# Changing a nanobody against ribosomal protein eS24

The target was small ribosomal subunit protein eS24 from Nanoarchaeota.

Target sequence: MDIKILERRENKLLNREEVYAIADHRGEPTPKREDIKKKVAAMIGKSEDLIVVLKIISSYGLQRSKVILHVYNSKEDMMKVEPKYILKRNKIIQ

Starting nanobody, numbered sequentially along the chain: EVQLVESGGGLVQAGGSLRLSCVASGIPSLSDDVAWYRQPPGNERDWVATIDDGELHYADSVKGRFTVSRDNAKNTLYLQMNSLEPEDTATYYCWDEEHNIWGQGTLVTVSS

Structure prediction before any mutation:
Amino acid sequence: MDIKILERRENKLLNREEVYAIADHRGEPTPKREDIKKKVAAMIGKSEDLIVVLKIISSYGLQRSKVILHVYNSKEDMMKVEPKYILKRNKIIQ
Amino acid sequence: EVQLVESGGGLVQAGGSLRLSCVASGIPSLSDDVAWYRQPPGNERDWVATIDDGELHYADSVKGRFTVSRDNAKNTLYLQMNSLEPEDTATYYCWDEEHNIWGQGTLVTVSS
């Protein structure tokens, strides 16, 4: 799968970065959050532990997905503001 | 100009109820991902409740007492707050994820 980062916006009020990306996964099923997290971490030079995949919006017939991510400066900042259900989806808690 | 405007805040006694509204203007509709956050005095913003593609999610501290809803025809997000406690005192903000915009906030004060 190939990832293209479209936009990165700072959210100063939540002390995080909003990242908008496209995942091109030709010949593959929709990518898992963990695979997207690993690839984006490598691309932006951040630890996987500081990245949350918020949403994967797939177009099955197009083999492309829109991805929204949150990138934090610390685990403490993440645990403070990220909704628990998102942390569970990302297997950060439970 | 894209704006989110919260209203419905005020002073209420513990055990009381308030309904907050967040009206969007300058956009055709609120996104599918909208949320309420709150900022207690002297603290940072905390997540309260989210609508995520029609799924409702709540912080543990408000679950069972608060209800998030939306009216797409009015381009409005709501927060019904019941059984209010003094620790619910905060400025409440609405957040639209895809538009990346905040409202200006509405103050809720819960007296003991």

Every structure and every effect on binding described here was computed, not measured.

## Mutant 1: D52R and N100T

The calculation strongly disfavored D52R with N100T relative to the starting nanobody, the first template. In CDR2, the binder's Asp52 had formed salt bridges with the target's Lys55 and Arg89 and a hydrogen bond to its Tyr85. In CDR3, Asn100 had rested against the target's Arg9. The mutant could not be placed reliably. Arginine between two positive groups was a likely source of repulsion, but neither change was tested alone.

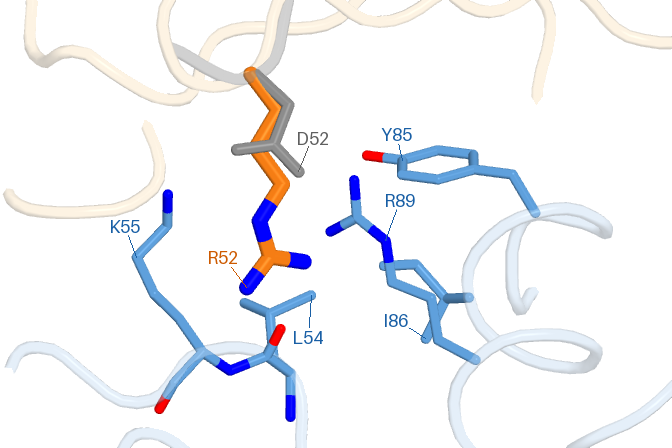
D52R laid onto the template's pose near Lys55, Tyr85 and Arg89, with the old side chain gray, the new one orange and target residues blue. These views use one predicted model apiece and draw its polar contacts as dashes; the text goes by what most predictions agree on, which may be fewer bonds.

## Mutant 2: H57Y

H57Y, in CDR2, was expected to reduce affinity. Like histidine, tyrosine lay against the target's Tyr85, and it added a hydrogen bond to the target's Arg89. However, the binder's Glu55 lost its salt bridge to that arginine, which may have been a poor exchange.

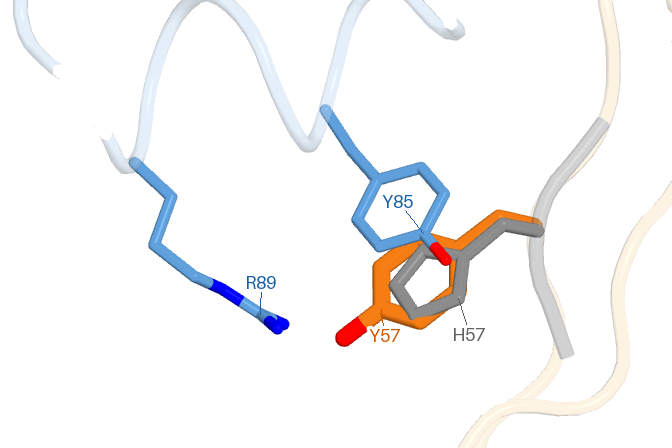
H57Y beside the target's Tyr85 and Arg89.

## Mutant 3: D52N and D53S

Together, D52N and D53S were expected to hurt greatly. Both aspartates had paired with the target's Lys55, and Asp52 with its Arg89 too. With neutral replacements, no dependable model emerged, suggesting that polarity could not substitute for negative charge at this basic patch.

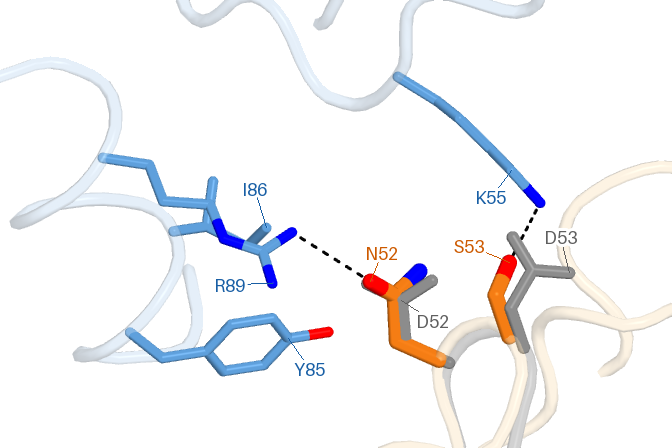
D52N and D53S near the target's Lys55, Tyr85 and Arg89.

## Mutant 4: E98L

The CDR3 change E98L was favored by the calculation, and the mutant became the template. Glutamate had only grazed the target's Arg9, and leucine only grazed its Ile68, while the binder's Asp53 lost its salt bridge to the target's Lys55. These contacts did not explain the gain.

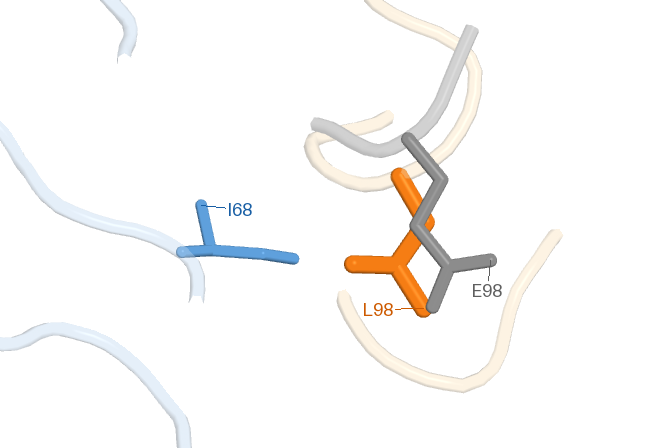
E98L near the target's Ile68.

## Mutant 5: D33F and D52E

D33F with D52E was expected to enhance affinity, and both joined the template. In CDR1, Phe33 gave up aspartate's salt bridge to the target's Lys55 but lay against both that lysine and the adjacent Leu54. An aromatic ring suits leucine and the hydrocarbon stem of lysine. The binder's longer Glu52 kept the bonds to the target's Lys55, Tyr85 and Arg89.

Elsewhere in the binder, Asp53 regained its salt bridge, Glu55 lost its own, and Asn100 gained a hydrogen bond to the target's Tyr20. Neither change could be credited separately.

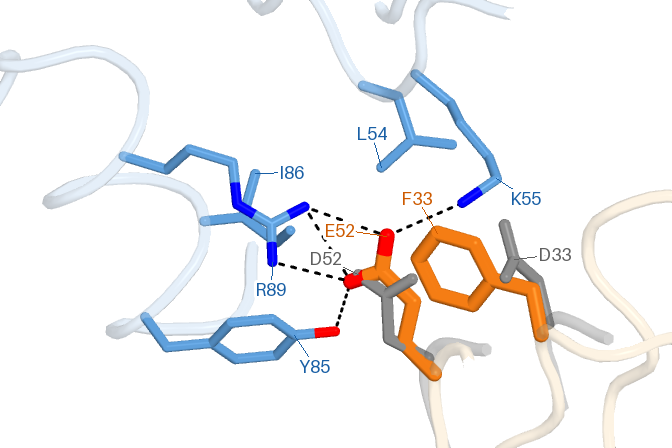
D33F and D52E with the target's Leu54, Lys55, Tyr85 and Arg89.

## Mutant 6: F33W and L98W

Introducing two tryptophans, F33W and L98W, was expected to reduce affinity sharply. Trp33 kept phenylalanine's partners and also reached the target's Ile86. Trp98 pressed on the target's Lys55 and Ile68, which leucine had merely brushed, while the binder's Asn100 lost its hydrogen bond. The extra bulk may have shifted the fit, although the contacts alone did not account for so large a penalty.

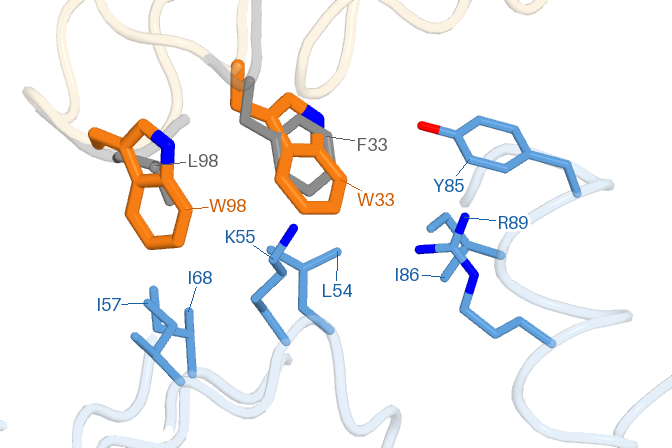
F33W and L98W among the target's Leu54, Lys55, Ile68 and Ile86.

## Mutant 7: E52N

E52N alone was heavily disfavored by the calculation. Glutamate had bridged the target's Lys55 and Arg89 and hydrogen-bonded to its Tyr85, whereas the mutant had no trustworthy binding geometry. Asparagine is shorter and uncharged. Since the equally short aspartate had made the same bonds, the missing charge was the likelier cause.

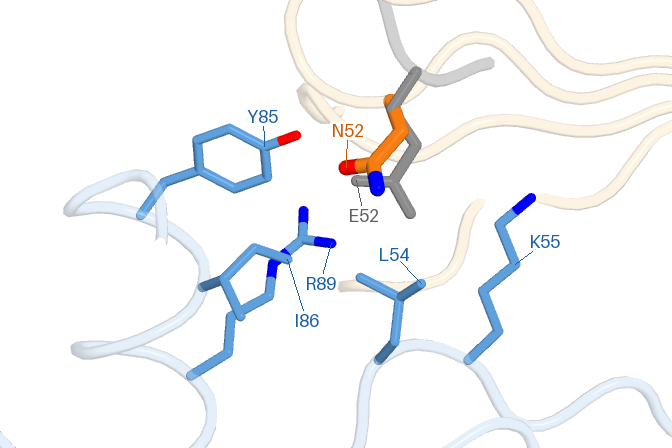
E52N near the target's Lys55, Tyr85 and Arg89.

## Mutant 8: T50P and E97L

Combining T50P with E97L was expected to hurt severely. The binder's Thr50 had leaned on the target's Tyr85. In CDR3, Glu97 had made a salt bridge to the target's Arg16, a hydrogen bond to its His70 and contact with its Leu54, though close to its like-charged Glu18. The mutant's placement was uncertain. Proline might have distorted the backbone leading into CDR2, but its effect was not isolated.

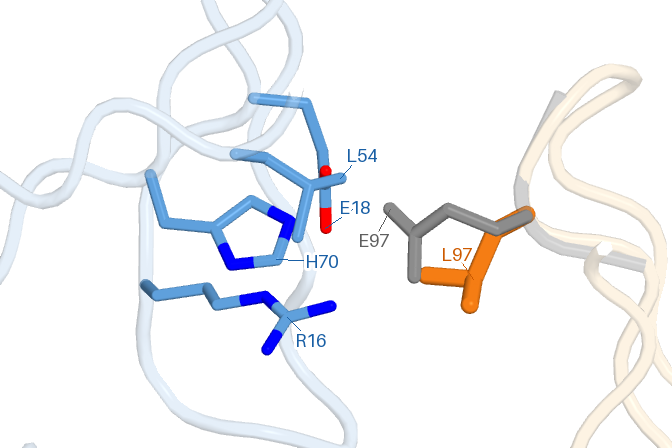
E97L laid onto the template's pose by the target's Arg16, Glu18, Leu54 and His70.

## Mutant 9: H57Y and E97V

H57Y with E97V was expected to leave affinity about the same, so the template stayed. Tyr57 still met the target's Tyr85, this time without bonding to its Arg89. Val97 gave up glutamate's polar bonds and only skimmed the target's Tyr20, Leu54 and Ile68. Tyrosine may have cost less here than before because the template already lacked the salt bridge from the binder's Glu55.

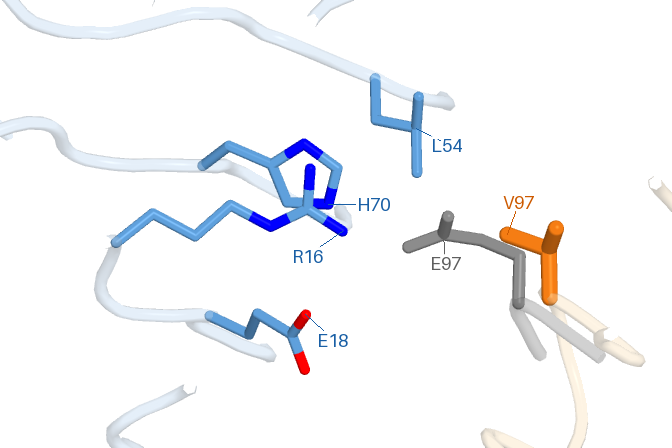
E97V with the target's Arg16, Glu18, Leu54 and His70.

## Mutant 10: H57L and N100Q

The pair H57L and N100Q was strongly disfavored by the calculation. Gln100 kept the hydrogen bond to the target's Tyr20 and added contact with its Glu18. Leu57 still touched the target's Tyr85, but the binder's Glu52 lost its hydrogen bond to that residue. Leucine may have supported the tyrosine less well than a flat ring, although either change could have been responsible.

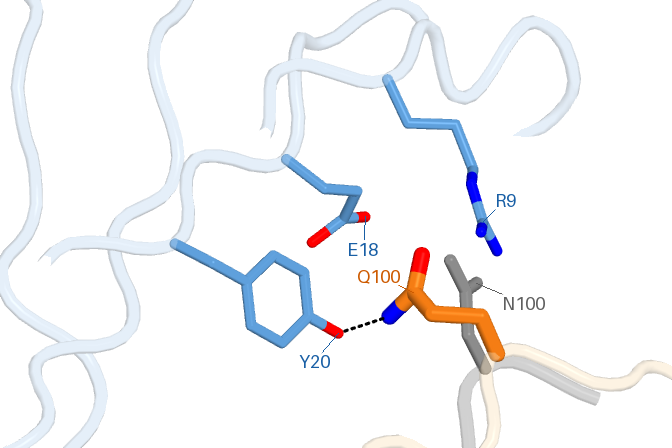
N100Q beside the target's Arg9, Glu18 and Tyr20.

## Mutant 11: F33N and E97V

F33N with E97V was expected to hurt. Asn33 scarcely reached the target's Lys55, and Val97 scarcely reached its Leu54, so both phenylalanine's packing and glutamate's bonds were gone. The binder's Glu44 and Glu52 also lost their bonds to the target's Lys80 and Tyr85, respectively.

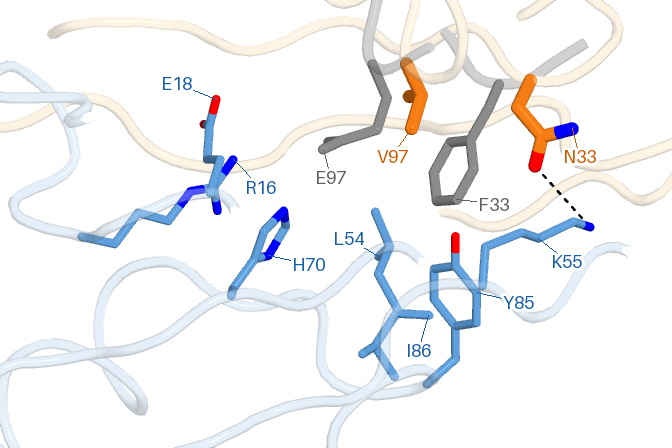
F33N and E97V near the target's Arg16, Leu54, Lys55 and His70.

## Mutant 12: E97V

On its own, E97V was neither favored nor disfavored to any clear degree, and the template was kept. Valine lost the bonds to the target's Arg16 and His70, and framework contact with its Leu13 and Leu14 thinned overall. Relief of repulsion from the target's Glu18 may have offset these losses. By comparison, the previous mutant's penalty probably came from F33N.

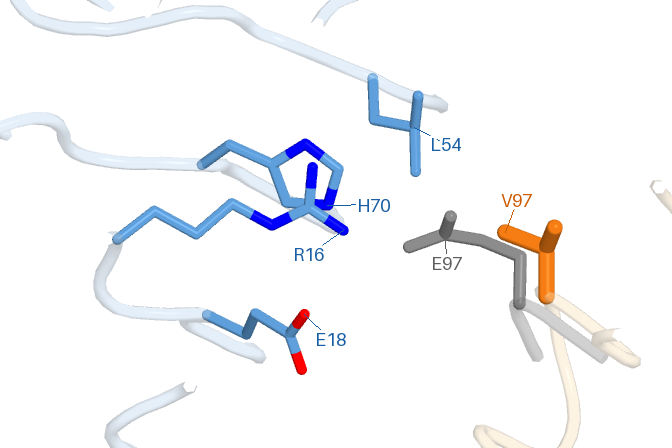
E97V facing the target's Arg16, Glu18, Leu54 and His70.

## Mutant 13: F33W and E97R

F33W and E97R together were expected to reduce affinity greatly. No reliable complex was obtained, so the new contacts were unknown. Arginine could have been repelled by the target's Arg16, glutamate's former partner, and tryptophan could have been too large for phenylalanine's place on the target's Leu54 and Lys55.

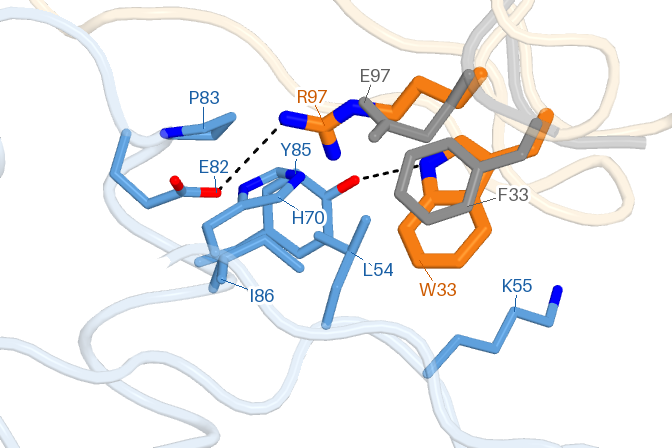
F33W and E97R with the target's Leu54, Lys55, His70 and Ile86.

## Mutant 14: D53N

The calculation disfavored D53N. Aspartate's salt bridge to the target's Lys55 gave way to a glancing contact. Because the two side chains are almost the same size, the result suggested that a second negative charge at this lysine was useful.

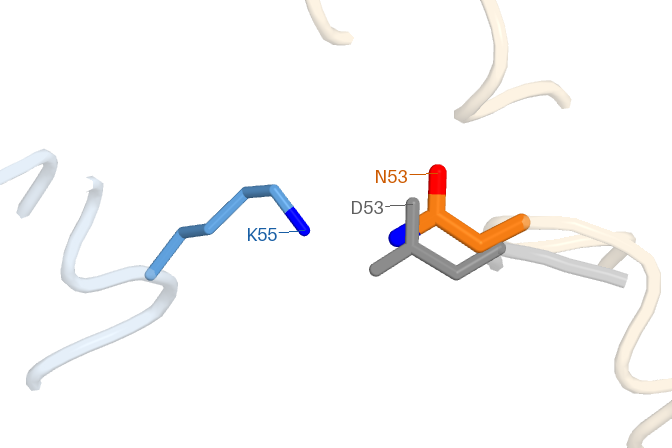
D53N beside the target's Lys55.

## Mutant 15: F33R and L98E

F33R with the reversion L98E was expected to hurt substantially. Arg33 traded phenylalanine's packing for a hydrogen bond to the target's Tyr85. Glu98 formed a salt bridge with the target's Lys55, but the binder's Glu52 and Asp53 both lost theirs to it. One new ion pair and some added framework contacts apparently could not repay those losses.

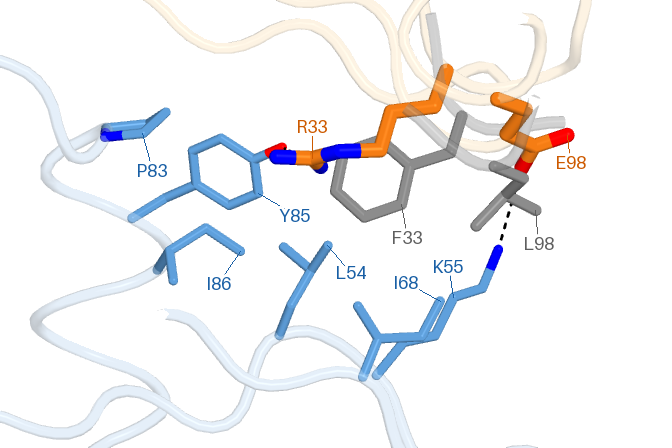
F33R and L98E around the target's Leu54, Lys55 and Tyr85.

## Mutant 16: E97V and N100R

E97V combined with N100R was expected to help, and both entered the template. Val97 again made only faint contact with the target's Leu54. Arg100 replaced asparagine's hydrogen bond to the target's Tyr20 with packing against that residue and formed a salt bridge with the target's Glu7, despite lying near its Arg9. Since E97V alone had been neutral, the gain probably came from arginine, although it was never tested without valine.

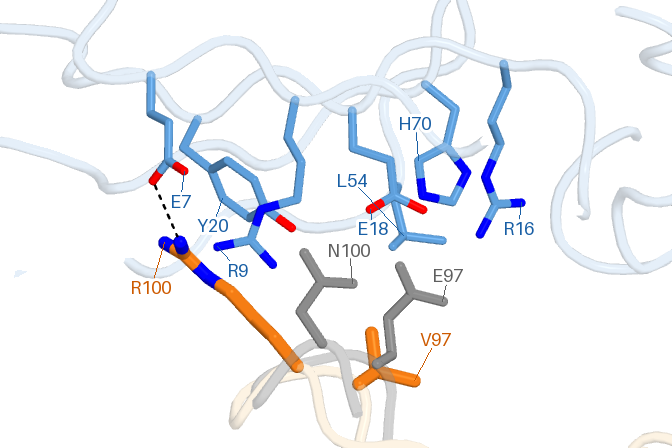
E97V and N100R with the target's Glu7, Arg9, Tyr20 and Leu54.

## Mutant 17: E52K and R100I

E52K with R100I was disfavored by a wide margin in the calculation, and no convincing arrangement was found. Lysine reversed the charge facing the target's Lys55 and Arg89, while isoleucine could not replace arginine's salt bridge to the target's Glu7. Either change could have contributed.

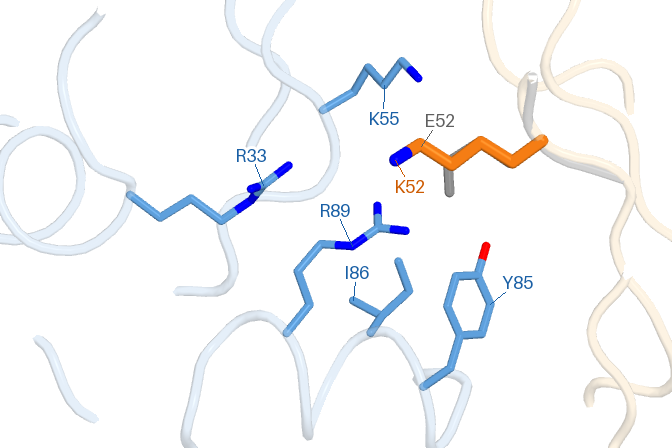
E52K laid onto the template's pose near the target's Lys55, Tyr85 and Arg89.

## The design with D33F, D52E, E97V, E98L and N100R

Mutant 16 was the best design overall, and the calculation favored it greatly over the starting nanobody.

Final sequence: EVQLVESGGGLVQAGGSLRLSCVASGIPSLSDFVAWYRQPPGNERDWVATIEDGELHYADSVKGRFTVSRDNAKNTLYLQMNSLEPEDTATYYCWDVLHRIWGQGTLVTVSS

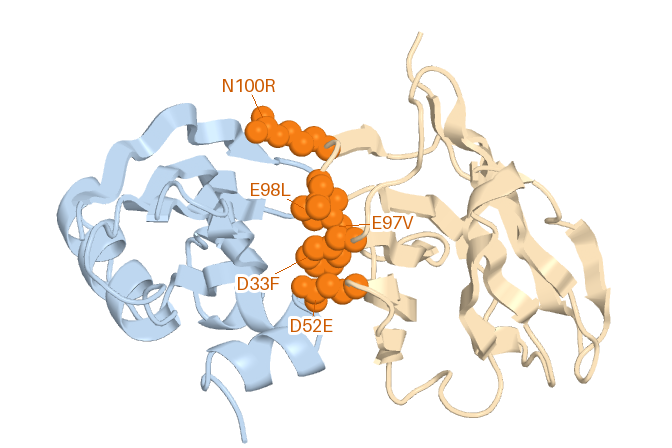
The whole final complex, with the target pale blue, the binder pale orange and side chains that differ from the start as orange spheres.

## What the predictions favored

The clearest preference was for negative charge facing the target's Lys55 and Arg89. The binder's Glu52 bridged both, and its Asp53 added a second link to the lysine. Neutralizing either acid was disfavored, especially at position 52.

Beside that patch, the predictions favored designs with moderately large hydrophobic side chains: Phe33 on the target's Leu54 and Lys55, and Leu98, which met the target's Ile57 in the final model. At binder position 100, a long, positive arginine suited the target's Glu7 and Tyr20, while position 97 accepted glutamate or valine. The binder's unchanged Trp47, Thr50 and His57 gathered around the target's Tyr85. Framework residues Arg45 and Trp102 covered the target's Leu14, and Asp60 paired with the target's Lys84.

The predictions argued against neutral or positive residues at binder position 52 and against asparagine at 33. Less certainly, because these were tried only in pairs, they also disfavored tryptophan at 33 or 98, arginine at 33 or 97, proline at 50 and leucine at 57.